Client: The site on this YecA family protein mixes aromatic and aliphatic side chains with arginines, glutamates and glutamines. How can a small helical binder cover the greasy parts while satisfying the polar groups among them?

The target sequence is: MNYPDVPPPQNFDELADWLLTVDSQFSPSELQGAIVGALCGAMRLPGARWAQFGFAVMGSSEATIRQFSGLAEGALGGLAREQFELLSGEDMAFQPYLPDDDETIEQRTEGLSDWCRGFLGGFAEAQAYQQKNAPQNDAGEAILAPSLPEPVRESLSDLAAIAQATVEDDEYDEDDAELSDDPLELDSLLDEDGESLDFAPADAEAAERDYMEIIEYVRLAAMTVFSEYGWVEIIEQQQQKQQQQQLPASEQPAPPGATQFFKSGNKTMH

The starting minibinder, 78 residues long, is: SYKEALMMAILKIVSYIEMNADEEVFDVDDVFDEYGFDDDIKDDIRKALKKVMDKDGKITNEDFISALVNFYDEVENQ

Consultant: We can judge each substitution against the baseline, meaning the best design so far. All the structures and binding changes here are computed predictions, not observations. At the start, the binder's first helix lies against target residues including R44, F84 and W231, while its fourth meets the helical stretch from I235 to Q242.

Client: Does S66K weaken or strengthen the binder's grip?

Consultant: Neither; the predicted grip is essentially unchanged. Binder S66, in the fourth helix, only grazes target Q242. Lysine rests against that glutamine and adds a backbone hydrogen bond. Elsewhere, binder M19 loses contact with target R81, and binder D22 is no longer near the like charge of target E73. These changes may cancel out, and the baseline keeps serine.

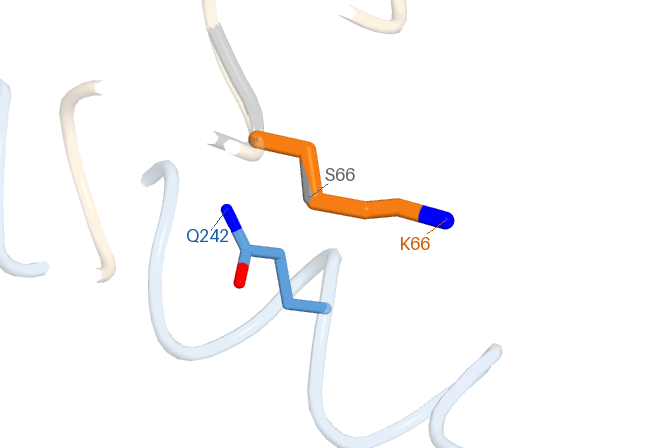
S66K beside target Q242, with the old side chain gray, the new one orange and the target's residues blue. Only one of the repeated predictions is pictured each time, with dashes for its possible hydrogen bonds; a bond that most other predictions lack is treated as absent in the text.

Client: Does E18Y compromise recognition of the target?

Consultant: Yes, predicted recognition is severely compromised. Binder E18, in the first helix, lies against target R44 and I234 and hydrogen bonds to Q238. The tyrosine design cannot be placed reliably, so its contacts are unknown. An acid probably suits the nearby arginine better than a bulky neutral ring does, and E18 stays.

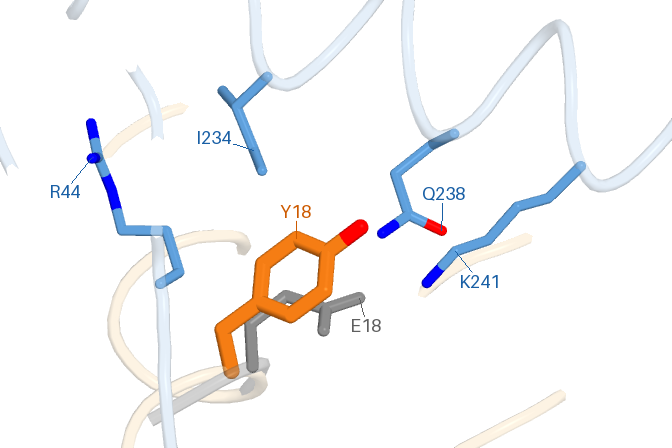
E18Y with target R44, I234, Q238 and K241.

Client: What is your best estimate of whether V69N strengthens, weakens or preserves binding?

Consultant: It weakens binding greatly, by this computed estimate. From the fourth helix, binder V69 nestles among target I235, Q238, Q239 and Q242. Asparagine yields no dependable arrangement and is dropped. Valine may be covering the carbon portions of those side chains, a job a polar amide does poorly.

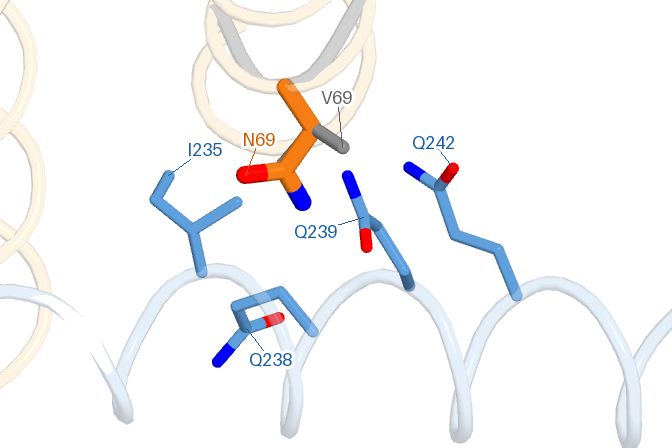
V69N with target I235, Q238, Q239 and Q242.

Client: What would you expect from L11Y?

Consultant: Expect roughly unchanged binding. Binder L11, in the first helix, touches target W231 and I235, and tyrosine keeps both partners. Binder D22 again loses its proximity to target E73. This hydrophobic patch seems to accept a ring without rewarding it, so leucine stays.

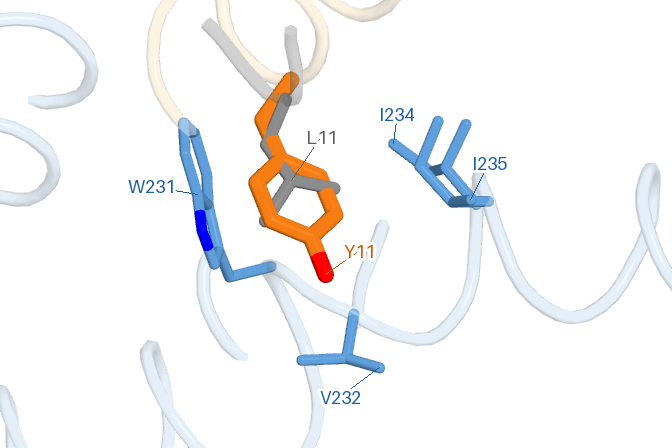
L11Y with target W231, V232, I234 and I235.

Client: Is binding worse or better with S15V?

Consultant: Much worse, as modelled. Binder S15, in the first helix, hydrogen bonds to target R44 and sits against F84. The valine design has no trustworthy placement and is set aside. Valine lacks the hydroxyl, and its branching may also crowd the spot.

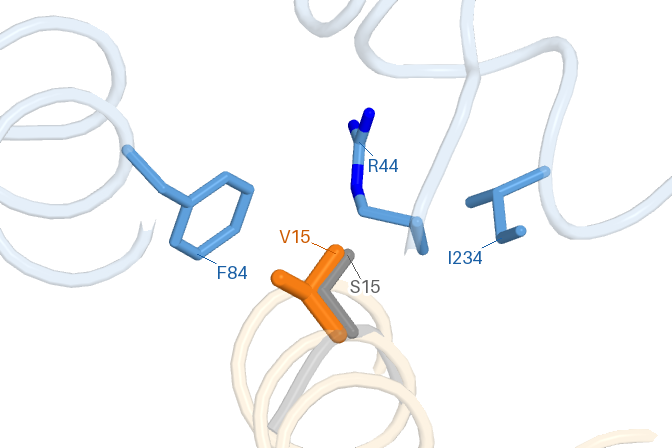
S15V with target R44, F84 and I234.

Client: Does K12L loosen or tighten the grip?

Consultant: It loosens the predicted grip sharply, so lysine stays. Binder K12, also in the first helix, lies along target S88 and W231, whereas leucine's contacts are uncertain. Lysine may fit because it offers a carbon chain to the ring and a charged tip to polar surroundings.

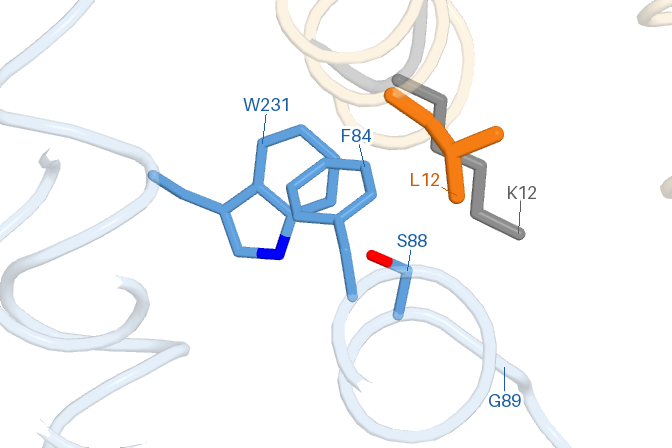
K12L with target F84, S88, G89 and W231.

Client: Does S15W compromise recognition?

Consultant: Yes, heavily, in the prediction. The largest side chain replaces the small serine that meets target R44 and F84, and no convincing complex emerges. Lack of room is a plausible cause, and the baseline is unchanged.

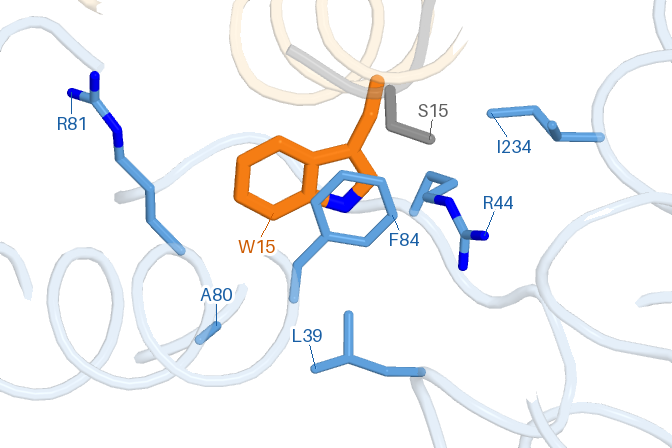
S15W amid target residues including R44, R81 and F84.

Client: What is your estimate for E18K?

Consultant: Far weaker binding, by the computed estimate, so glutamate remains. Lysine's contacts cannot be assigned, but it would bring a positive charge beside target R44 and might forfeit the hydrogen bond to Q238. Since neutral tyrosine also fares badly, repulsion is unlikely to be the whole explanation.

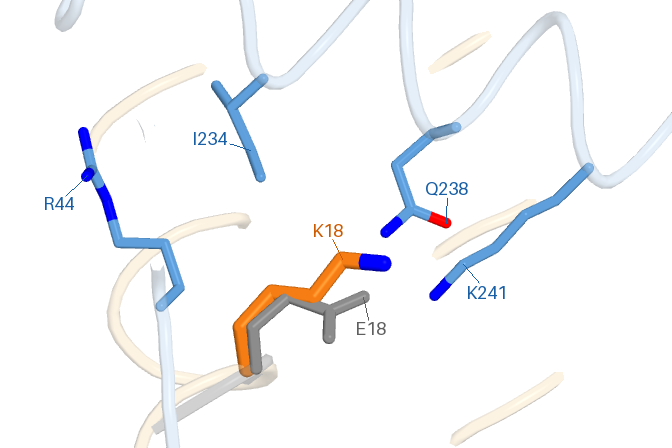
E18K with target R44, I234, Q238 and K241.

Client: What should I expect if V69S is applied?

Consultant: Expect weaker binding, though the loss is smaller than with asparagine. This design also lacks a reliable placement and is not kept. Serine probably offers too little nonpolar surface to replace valine against target I235 and the neighbouring glutamines.

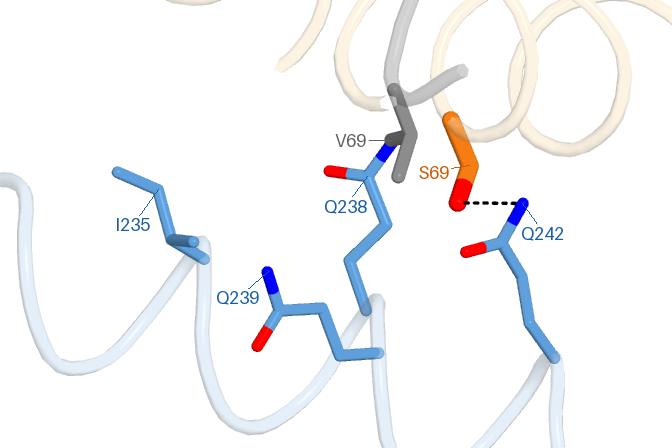
V69S with target I235, Q238, Q239 and Q242.

Client: Is binding worse or better with Y72M?

Consultant: Predicted binding is far worse. Binder Y72, in the fourth helix, leans on target I235, and with methionine the binder's position becomes uncertain. A broad, rigid ring may cover isoleucine better than a flexible chain, although that contact hardly explains so large a loss. Tyrosine stays.

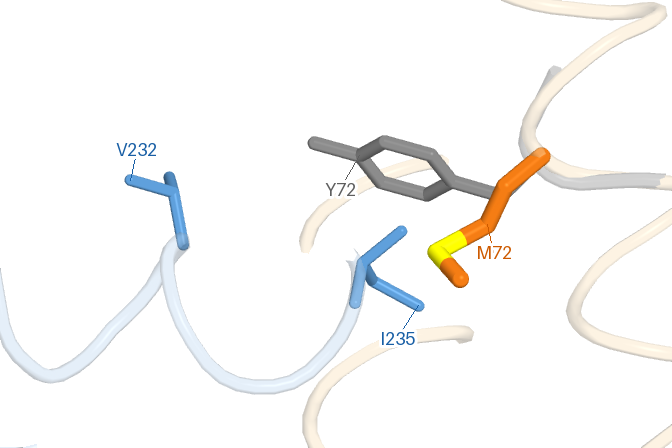
Y72M with target V232 and I235.

Client: Does V69E weaken or strengthen the grip?

Consultant: It greatly weakens the modelled grip and is discarded. No clear arrangement replaces valine's fit against target I235, Q238, Q239 and Q242. Partly burying a charge there is probably costly, in keeping with the other polar replacements.

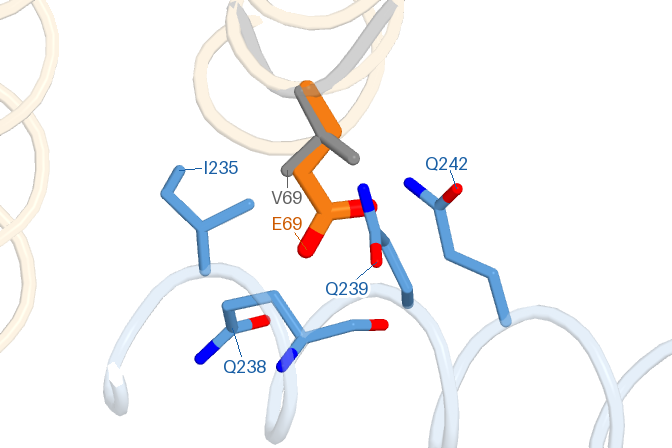
V69E with target I235, Q238, Q239 and Q242.

Client: Does M19I compromise recognition?

Consultant: Yes, predicted recognition suffers badly, and the baseline stands. Binder M19, at the end of the first helix, reaches target R81 and F84. The isoleucine design cannot be positioned with confidence. Isoleucine is hydrophobic too, but shorter and branched near the backbone, which suggests that reach and shape matter.

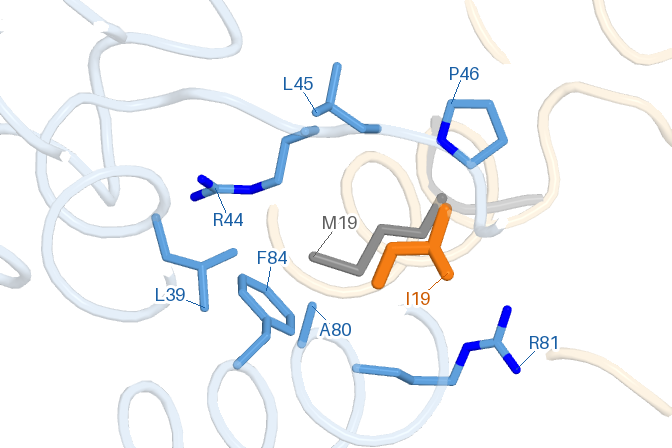
M19I amid target residues including L39, R44, R81 and F84.

Client: Would you estimate that M8R strengthens, weakens or preserves binding?

Consultant: It strengthens binding greatly, by this computed estimate. Binder M8, in the first helix, touches only target W231. Arginine keeps that contact, lies against target E90 and forms a salt bridge with it, and hydrogen bonds to the backbone of S88. The gain likely comes from reaching polar partners while still covering the tryptophan. The M8R design becomes the baseline.

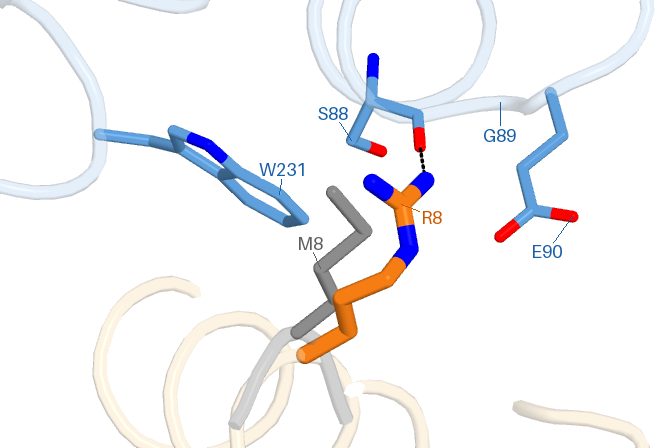
M8R with target S88, G89, E90 and W231.

Client: What would you expect from adding S15E to that baseline?

Consultant: Expect much weaker binding. Glutamate could in principle pair with target R44, serine's hydrogen bond partner, yet no dependable complex results. It may be too long, or too costly to bury beside target F84, so serine stays.

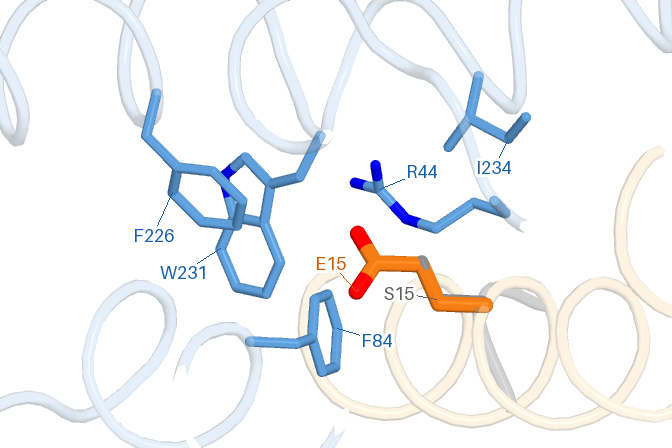
S15E amid target residues including R44, F84 and W231.

Client: Is binding worse or better with S15Q?

Consultant: Far worse in the prediction, so it is not adopted. Glutamine can hydrogen bond without carrying a charge, but its placement is uncertain too. Taken together, the replacements suggest that the space by target R44 and F84 needs something both small and polar.

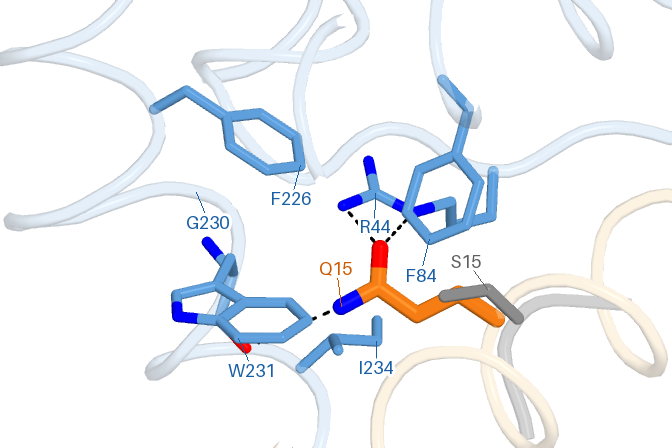
S15Q amid target residues including R44, F84 and I234.

Client: Does E18F weaken or strengthen the grip?

Consultant: It weakens the predicted grip drastically. In the baseline, binder E18 touches target R44 and hydrogen bonds to Q238. With phenylalanine the binder is modelled in a different position, with the ring against target E30, A34, V57, G118 and G121. That suggests glutamate helps hold the original arrangement, and it is retained.

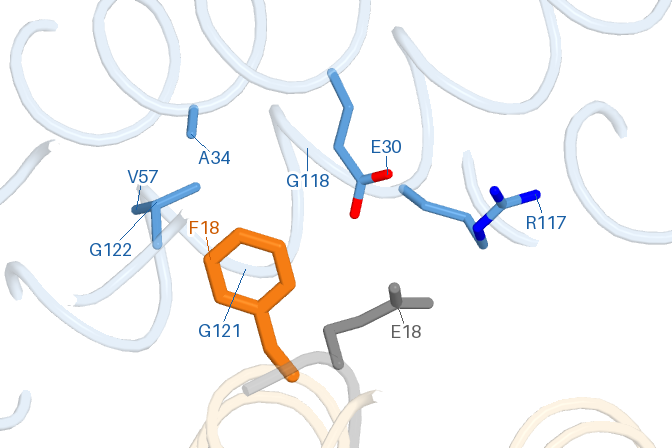
E18F amid target residues including E30, A34, V57, G118 and G121.

Client: Does M19F compromise recognition?

Consultant: No, predicted recognition improves greatly. In the baseline, binder M19 meets target R44, R81 and F84. Phenylalanine keeps them and also reaches L39 and W50, so its flat ring seems to fill a hydrophobic recess that isoleucine cannot. Nearby, binder K12 trades simple contact with target S88 for a hydrogen bond, while binder V14 and Y16 gain contacts with target I234 and R81, respectively. M19F joins the baseline.

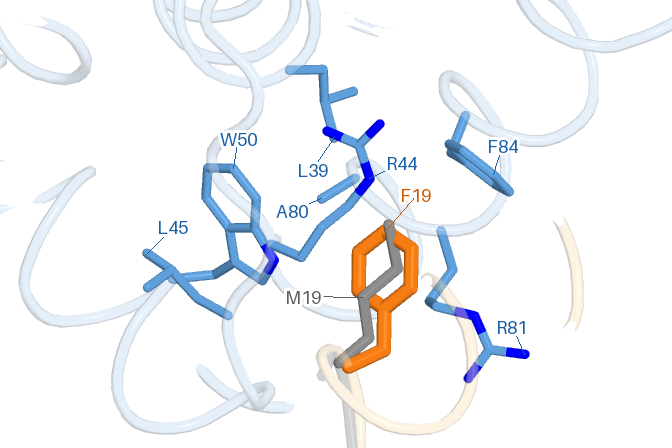
M19F amid target residues including L39, R44, W50, R81 and F84.

Client: Which design is best overall?

Consultant: M8R+M19F, which is predicted to bind far better than the start and has a confidently modelled interface.

Its sequence is: SYKEALMRAILKIVSYIEFNADEEVFDVDDVFDEYGFDDDIKDDIRKALKKVMDKDGKITNEDFISALVNFYDEVENQ

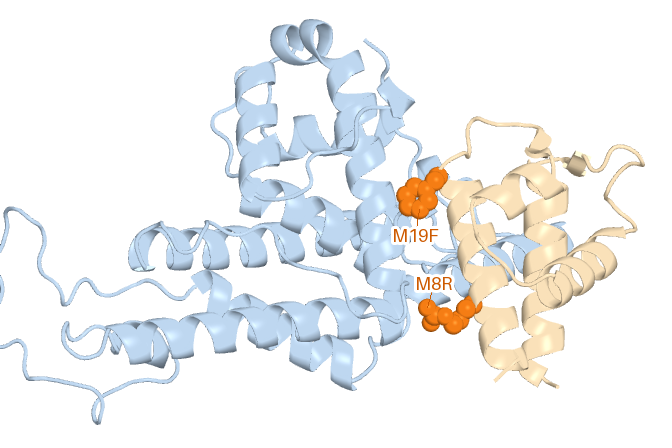
The whole final complex, with the target pale blue, the binder pale orange and the M8R+M19F side chains as orange spheres.

Client: So what does this target want from a binder?

Consultant: Along the binder's first helix, the predictions favor phenylalanine at 19 for the recess around target L39, W50 and F84, and arginine at 8 to cover target W231 while pairing with E90. They favor a small serine at 15 for target R44 and glutamate at 18 for target R44 and Q238. Lysine suits position 12, where in the best design it touches target W231, hydrogen bonds to S88 and forms a salt bridge with E85. Position 11 takes leucine or tyrosine.

On the binder's fourth helix, they favor valine at 69 against the target's glutamines and tyrosine at 72 against its I235, while 66 accepts serine or lysine. They argue against larger residues at 15, aromatic or positive ones at 18 and polar ones at 69, and against leucine at 12, isoleucine at 19 and methionine at 72. Extra hydrophobic surface appears to help only where its shape fits and the polar partnerships survive.